Antibody mutations against a ThiS family protein

The target is a ThiS family protein from Ferrimicrobium: MLVRFFGTAKALAGADSIELAVEGGTLAQLIERLGEQCGPEMKALLPFCRFANGSEVLDLSSAVPRAGELVVLPPVSGG

The starting antibody Fv, with VH and VL each numbered sequentially: VH: EVQLVESGGGLIQPGGSLRLSCVVSGFTVSDNIMSWIRQAPGKGLEWVSVIWPDGSTDYADSVKGRFTISRDSSQNTLYLQMNSLRAEDTAVYYCARGPTPANAWGQGTLVTVSS VL: DIQMTQSPSPLSASVGDRVTITCQASQDIIIALNWYQQKPGKAPKLLIHDAKKLQAGVPSRFSGSGSGTDFTFTISSLQPEDIATYYCQQTLEDPATFGGGTKVEIK

Backbone model:
């Protein structure tokens, strides 16, 4: 599963995207593993993020997309 | 029920200072991302500042170094300290819950900076 | 910075009309777009987040669609209380940017 990051999530991940192993399950389970892999600052950010499959935002109870990518959309501030 | 109530606006001369307050009920300020957003008369919306649950802050370039966002968890209140005010800071200032999008807003408090 | 272009502005319509407002982003923002309503003299109100998700308590005559760079906000049957300025906002990257607004008036 390819996970793409934007904004502050990209800075915390240190990359535009990462590969995360998934064997089924829910988005909530994937997000927990994402936080464990990326560290405590990402773990603290993720509850405020939105997650999308490219065309719509996903519920935490949703199944992880079988193909394609997951997009992590953190809160942003004005400039 | 969620409520955000701003106060502290008024008329001030350029170079002056004001402190805005936003008293919150229905949720805990320190558990949420909180923002100040302003709107100049007849103009659109402009983000001013944000404070995160961990206490980190960010500011629009136009106010950085002059404005300071803070909060008081015991009073469930958000603040904006505005120093070195300029005419272009004239606006209605809104307190808002959330990241973008801001999903709860106060009614706003008017700040007028005029000689 | 990601620029947001709204059209039309202003817009005049009759009660009962279908009203369509468009918002175009200068780059792909996926679905990271919100719509706000601001009635005269009032604070803005979030109507739609993430392109098409309707906020709780918002009437079903309001809807949003689109992804990528082109987004549409629709009022299926305009009501007198819908007189307001409508703003889109991208939330993909800092700084979050608003469109210029579309003022909706009744003929």
């Amino acid at each position: 599963m390819l996970v793409r990051f934007f904004g502050t999530a990209k800075a915390l991940a240190g990359a535009d995207s990462i590969e995360l192993a998934v064997e089924g399950g829910t988005l909530a389970q994937l997000i927990e593993r994402l936080g464990e892999q990326c560290g405590p600052e990402m773990k603290a950010l993720l509850p405020f993020c939105r997650f999308a499959n490219g065309s719509e935002v996903l519920d935490l109870s949703s199944a992880v997309p079988r193909a394609g990518e997951l997009v992590v959309l953190p809160p942003v501030s004005g400039g | 029920e969620v409520q955000l109530v701003e106060s502290g606006g008024g008329l001030i001369q350029p170079g002056g200072s004001l402190r805005l307050s936003c008293v919150v009920s229905g949720f805990t300020v320190s558990d949420n991302i909180m923002s100040w957003i302003r709107q100049a008369p007849g103009k659109g919306l402009e983000w001013v500042s944000v404070i995160w649950p961990d206490g980190s802050t960010d500011y629009a370039d136009s106010v950085k170094g002059r404005f300071t966002i803070s909060r008081d968890s015991s009073q469930n209140t958000l603040y904006l300290q505005m120093n070195s005010l300029r005419a272009e800071d004239t606006a209605v200032y809104y307190c808002a819950r959330g990241p973008t999008p801001a999903n709860a807003w106060g009614q706003g408090t008017l700040v007028t900076v005029s000689s | 910075d990601i620029q947001m272009t709204q059209s039309p502005s202003p817009l005049s319509a009759s009660v009962g009309d279908r009203v369509t407002i468009t918002c175009q982003a200068s780059q792909d923002i996926i679905i990271a777009l919100n719509w706000y309503q601001q009635k005269p003299g009032k604070a803005p109100k979030l109507l739609i987040h993430d392109a098409k998700k309707l906020q709780a308590g918002v009437p079903s005559r309001f809807s949003g669609s689109g992804s990528g760079t082109d987004f549409t906000f629709t009022i299926s049957s305009l009501q007198p209380e819908d007189i307001a300025t409508y703003y889109c906002q991208q939330t993909l990257e800092d700084p979050a940017t608003f469109g210029g607004g579309t003022k909706v008036e009744i003929k």

All structures and outcomes here reflect how a computer model sees the interface, and none comes from an experiment.

1. What do VH G98S (CDR-H3) and VL L92I (CDR-L3) do to the starting design? Result: Predicted binding is improved. VL I92 keeps the leucine's contact with target F6 and adds L73, so its branched shape may suit this hydrophobic patch. VH S98 brushes target V76, where glycine had no steady contact. The pair becomes the current lead, despite lost hydrogen bonds to target V76 and S77 elsewhere.

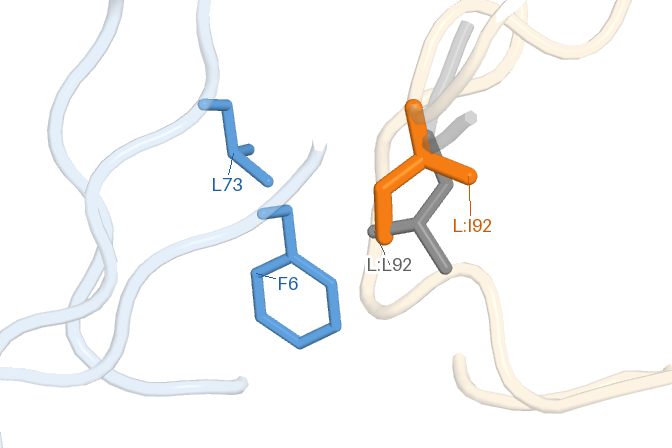
VL L92I beside target F6 and L73, with the old side chain gray, the new one orange and target residues blue. These views use one predicted model apiece and draw its polar contacts as dashes; the description keeps to bonds found in a majority of the models.

2. How does the current lead respond to VL I31V (CDR-L1) and VL D94S (CDR-L3)? Result: Predicted binding is about the same, and neither mutation is kept. The shorter VL V31 gives up target A52 and L73, touching S55 and E56. VL S94 loses the aspartate's hydrogen bonds to target S77 and only grazes V76. The contacts do not explain why these losses are tolerated.

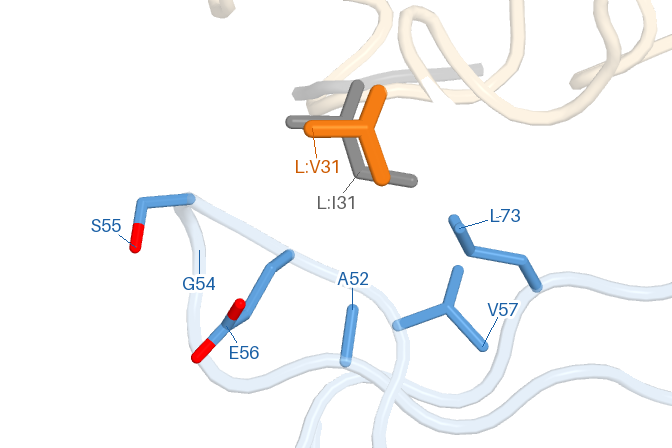
VL I31V with target A52, G54, S55, E56, V57 and L73.

3. What follows from VL A32I (CDR-L1) with VL P95G (CDR-L3)? Result: The variant is expected to be a weaker binder and is dropped. VL I32 presses against target L73, which alanine only skimmed, and VL G95 lightly meets target S77. Salt bridges form elsewhere, but VH W47 and W52 lose contacts with target S77 and P75, respectively. Extra bulk or a looser CDR-L3 could be responsible.

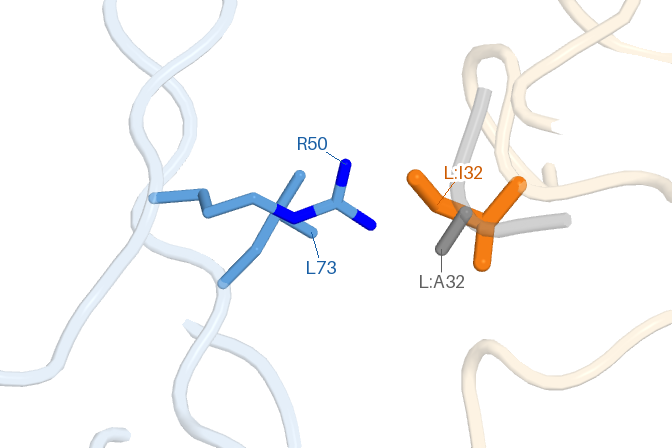
VL A32I with target R50 and L73.

4. What is the effect of VH P53I (CDR-H2) and VL K53F (CDR-L2)? Result: Predicted binding is reduced, so the current lead stands. Both positions keep their partners, target F48 for VH 53 and target V57 for VL 53, so the added hydrophobicity reaches nothing new. VL K52 trades a hydrogen bond to the target S55 backbone for a salt bridge with E56. No clear cause emerges from these contacts.

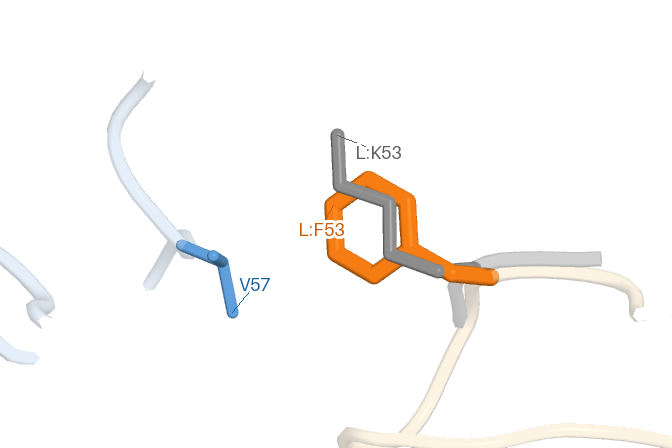
VL K53F next to target V57.

5. How does a variant with VH V50A (CDR-H2) and VL A96G (CDR-L3) fare? Result: It is expected to be a stronger binder and becomes the current lead. VH A50 eases away from target S77, while VL G96 exchanges alanine's contact with target V76 for a backbone-to-backbone hydrogen bond with S77. VH S98 and N103 gain hydrogen bonds to the backbone of target V76 and G79, respectively. Together, the smaller residues may let the target's C-terminal tail settle between VH and VL.

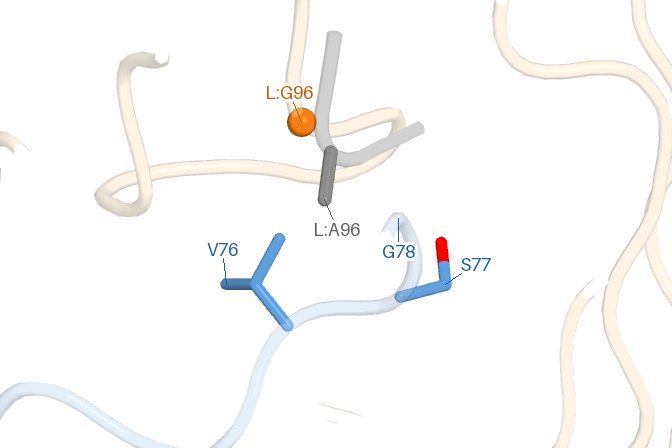
VL A96G with target V76, S77 and G78.

6. What happens with VH N103Q (CDR-H3) and VL T91N (CDR-L3)? Result: Predicted binding is essentially unchanged, and the current lead stays. VL N91 preserves threonine's hydrogen bonds to target R50, touches V76 and bonds to the G79 backbone. The longer VH Q103 loses its own bond to target G79. Gains and losses along the tail appear to cancel.

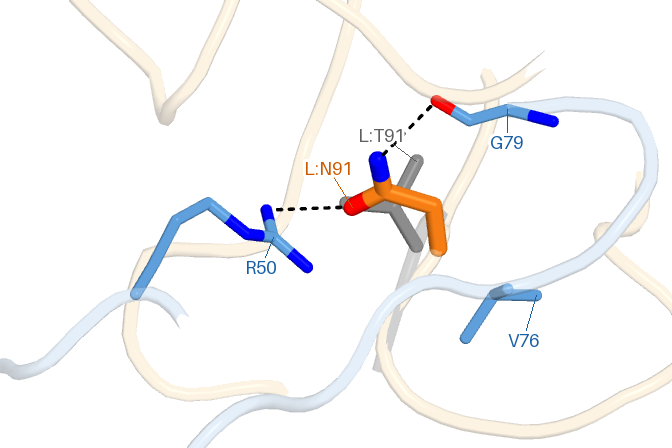
VL T91N with target R50, V76 and G79.

7. What comes of VL I30E (CDR-L1) together with VL D50R (CDR-L2)? Result: Predicted binding is sharply reduced, and the variant is discarded. The model cannot place it reliably, so its contacts are unknown. In the current lead, VL I30 lies against target F6 and G54, and VL D50 forms a salt bridge with target R50. A charge on a hydrophobic patch and an arginine facing another arginine are both plausible causes.

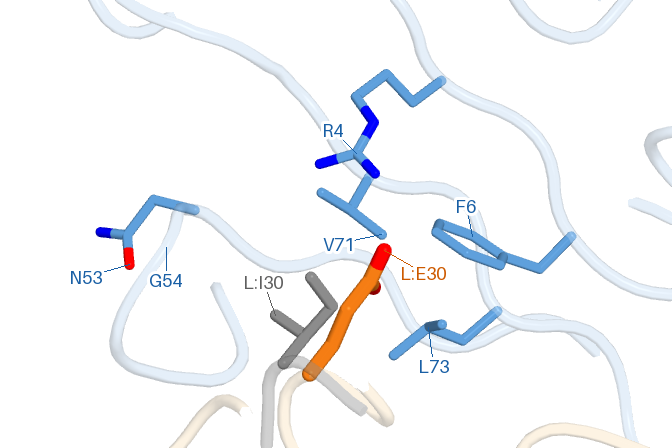
VL I30E, overlaid on the earlier design's pose, with target R4, F6, N53, G54, V71 and L73.

8. Do VL K52S (CDR-L2) and VL Q89R (CDR-L3) make a difference? Result: Predicted binding holds about level, so neither is carried forward. VL S52 loses the lysine's contact with target E56. VL R89 hydrogen-bonds to the target S77 backbone, whereas glutamine bonded to G78, and the bond from VL G96 to target S77 disappears. The tail seems simply to swap partners.

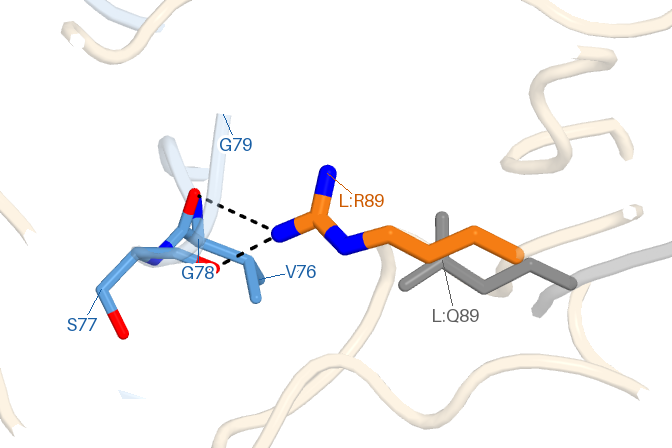
VL Q89R with target V76, S77, G78 and G79.

9. What about VH P101G and VH A102P, neighbors in CDR-H3? Result: Predicted binding is improved, making this the current lead. Neither position touches the target steadily, before or after. Elsewhere, VH P99 gains contact with target V76, VH W52 moves from target S77 to V76, and VH S35 meets target G78. The effect is probably indirect: shifting the rigid proline and introducing a flexible glycine may reshape the loop around the tail.

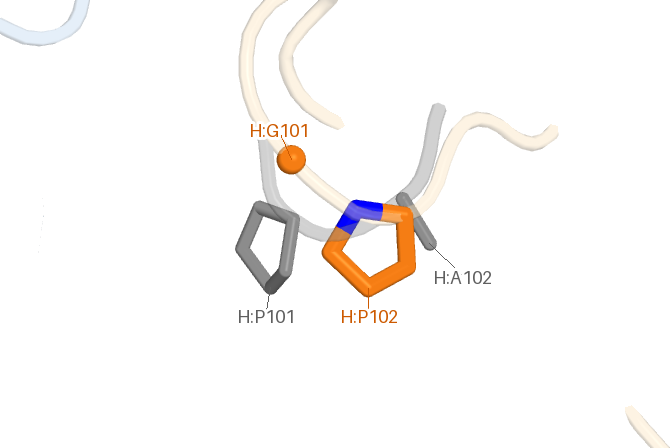
VH P101G and A102P, with no target residue close enough to draw.

10. How do VH S35R (CDR-H1) and VH S98R (CDR-H3) compare with the current lead? Result: A much weaker binder is expected, and both serines stay. VH S35 hydrogen-bonded to the backbone of target G78, and VH S98 to that of V76. VH R35 bonds to target V76 and S77 instead, while VH R98 merely skims target P47 and F48. The arginines are probably too long for the space around the tail.

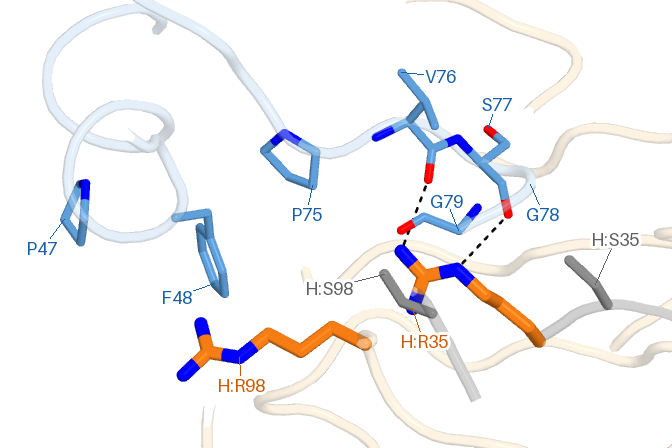
VH S35R and S98R with target P47, F48 and P75 through G79.

11. Where do VH T100P (CDR-H3) and VL G96A (CDR-L3) take the design? Result: Predicted binding is reduced, and the pair is set aside. VH T100 touched target R50 and P75 and hydrogen-bonded to the V76 backbone; proline, which cannot donate a hydrogen bond, keeps none of this. VL A96 touches target G78 but loses the backbone bond to S77. Alanine made that bond in the starting design, so its effect likely depends on its surroundings.

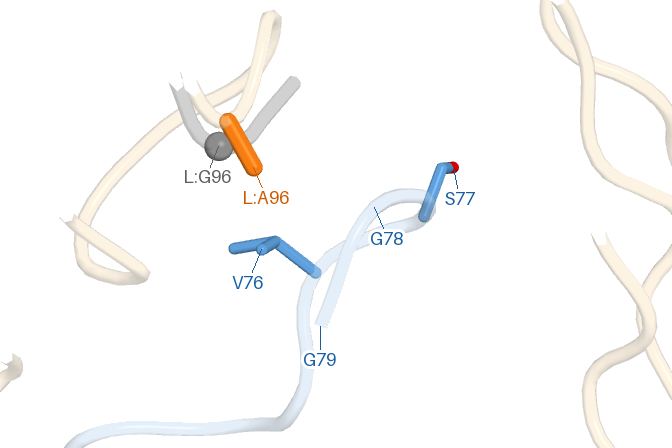
VL G96A with target V76, S77, G78 and G79.

12. What do VL T91D and VL P95I, both in CDR-L3, bring? Result: Predicted binding falls steeply, and the current lead is retained. Although aspartate might seem a natural partner for target R50, VL D91 hardly reaches it and loses threonine's hydrogen bonds and V76 contact. VL I95 loses proline's faint contact with target S77. Since asparagine was tolerated at VL 91 in variant 6, the charge may be unwelcome, though losing the proline could matter as much.

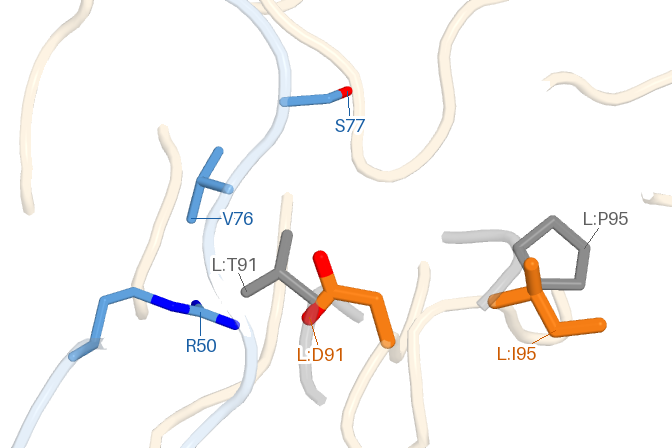
VL T91D and P95I with target R50, V76 and S77.

13. How does the design take VL I30Y (CDR-L1) and VL D50G (CDR-L2)? Result: This variant is expected to be a far weaker binder and is not kept. VL Y30 adds target A52, L73 and a hydrogen bond to the G54 backbone, but VL G50 cannot form the salt bridge with target R50. The binding pose shifts, and several VH contacts with the tail are lost. The missing salt bridge is a likely cause, although the bulky tyrosine may contribute.

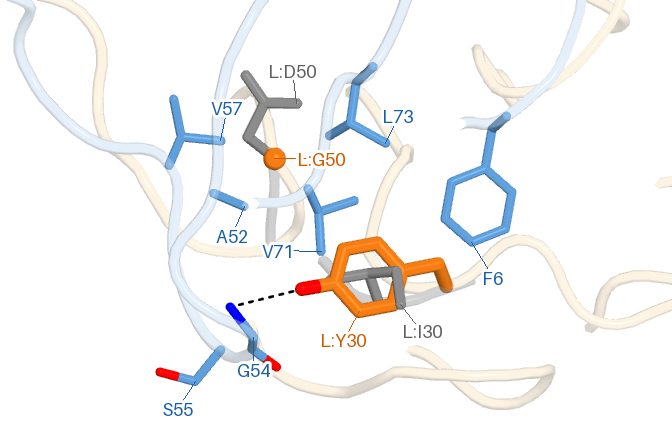
VL I30Y and D50G with target F6, A52, G54, S55, V57, V71 and L73.

14. What changes with VH P99D and VH T100L in CDR-H3? Result: Predicted binding is greatly reduced, so both are dropped. VH P99 lay along target V76 through G79, whereas aspartate only grazes P75 and V76. VH L100 still touches target R50 but lacks threonine's hydroxyl and loses the V76 hydrogen bond. VH S35 also releases target G78, suggesting that the tail sits differently.

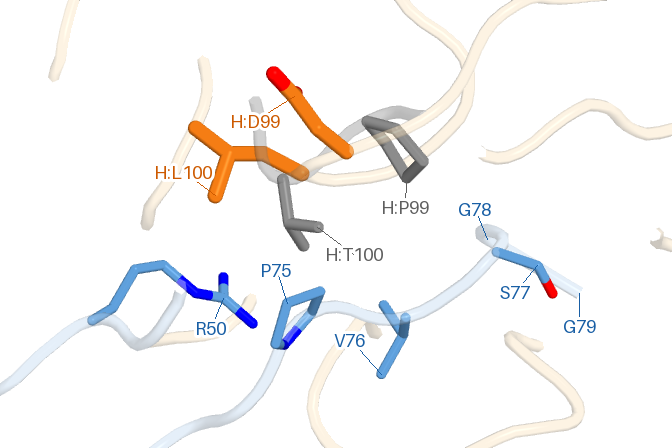
VH P99D and T100L with target R50 and P75 through G79.

15. What is the outcome of VH A50Y (CDR-H2) with VL P95Y (CDR-L3)? Result: The model expects a much weaker binder, leaving the current lead in place. Both original residues lightly touched target S77. VH Y50 now presses on it and VL Y95 bonds to it through the backbone, but VH S35 loses target G78, and VH W52 and S98 lose target V76. The large rings probably crowd the tail out of position.

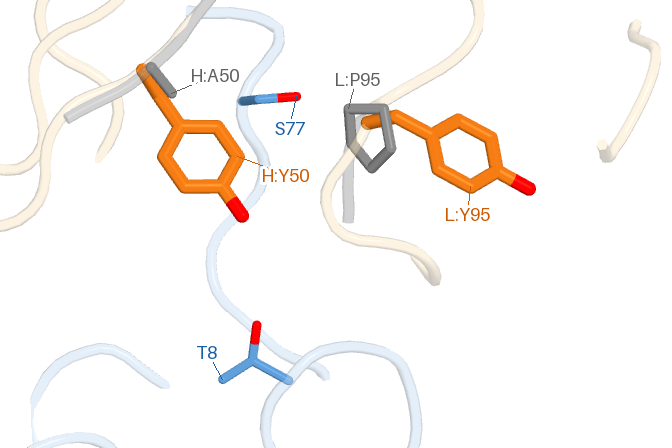
VH A50Y and VL P95Y with target T8 and S77, the old binder overlaid on the new pose.

16. What do VH I33V (CDR-H1) and VH P99N (CDR-H3) do? Result: Predicted binding drops heavily, and neither is adopted. The shorter VH V33 keeps target S77 but loses P75. VH N99 holds none of proline's contacts along the tail, and VH S35 and S98 lose their hydrogen bonds to target G78 and V76. Alongside variant 14, this suggests that proline supplies both loop shape and a surface for the tail.

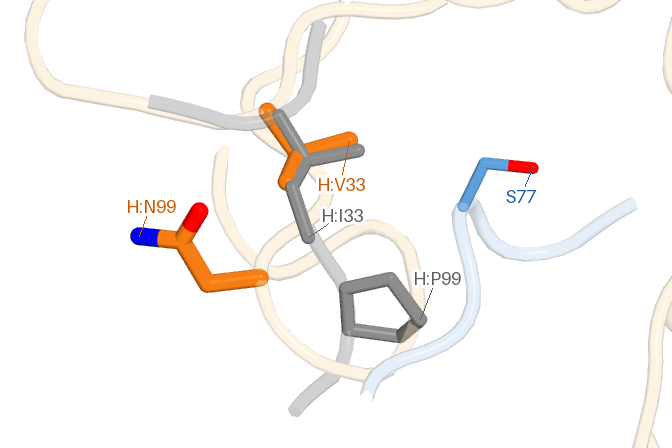
VH P99N and I33V with target S77, the old binder overlaid on the new pose.

The best design overall is variant 9, which is expected to be a far stronger binder than the start and has a confidently modelled interface. It carries VH V50A, G98S, P101G and A102P, with VL L92I and A96G.

Its sequence is: VH: EVQLVESGGGLIQPGGSLRLSCVVSGFTVSDNIMSWIRQAPGKGLEWVSAIWPDGSTDYADSVKGRFTISRDSSQNTLYLQMNSLRAEDTAVYYCARSPTGPNAWGQGTLVTVSS VL: DIQMTQSPSPLSASVGDRVTITCQASQDIIIALNWYQQKPGKAPKLLIHDAKKLQAGVPSRFSGSGSGTDFTFTISSLQPEDIATYYCQQTIEDPGTFGGGTKVEIK

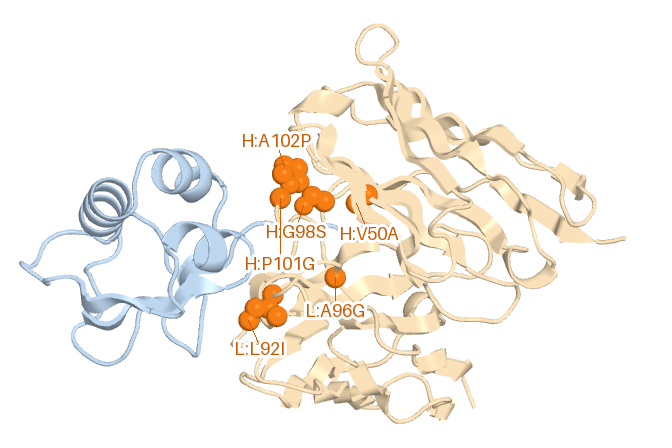
The final complex, with the target pale blue, the binder pale orange and side chains that differ from the start as orange spheres.

What does this target want from a binder? Every variant paired two mutations, so individual preferences remain inferences. Above all, the predictions favor a roomy groove for the target's tail, V76 through G79. Small residues at VH A50 and VL G96 leave space, VH S35, S98 and T100 offer hydrogen bonds to the tail's backbone, and VH P99 lies along it, probably supported by VH G101 and P102.

On the target's strands, the predictions favor branched hydrophobic residues, VL I30 and I92, over the patch formed by target F6, V71 and L73. Target R50 appears best served by an acid at VL 50 and a neutral polar residue, threonine or asparagine, at VL 91.

The predictions argue against arginines or aromatic rings that crowd the tail at VH 35, 50 and 98, against charge at VL 30 or 91, and against replacing VL D50, VL P95, VH P99 or VH T100. New contacts seem to offer little if they displace the tail.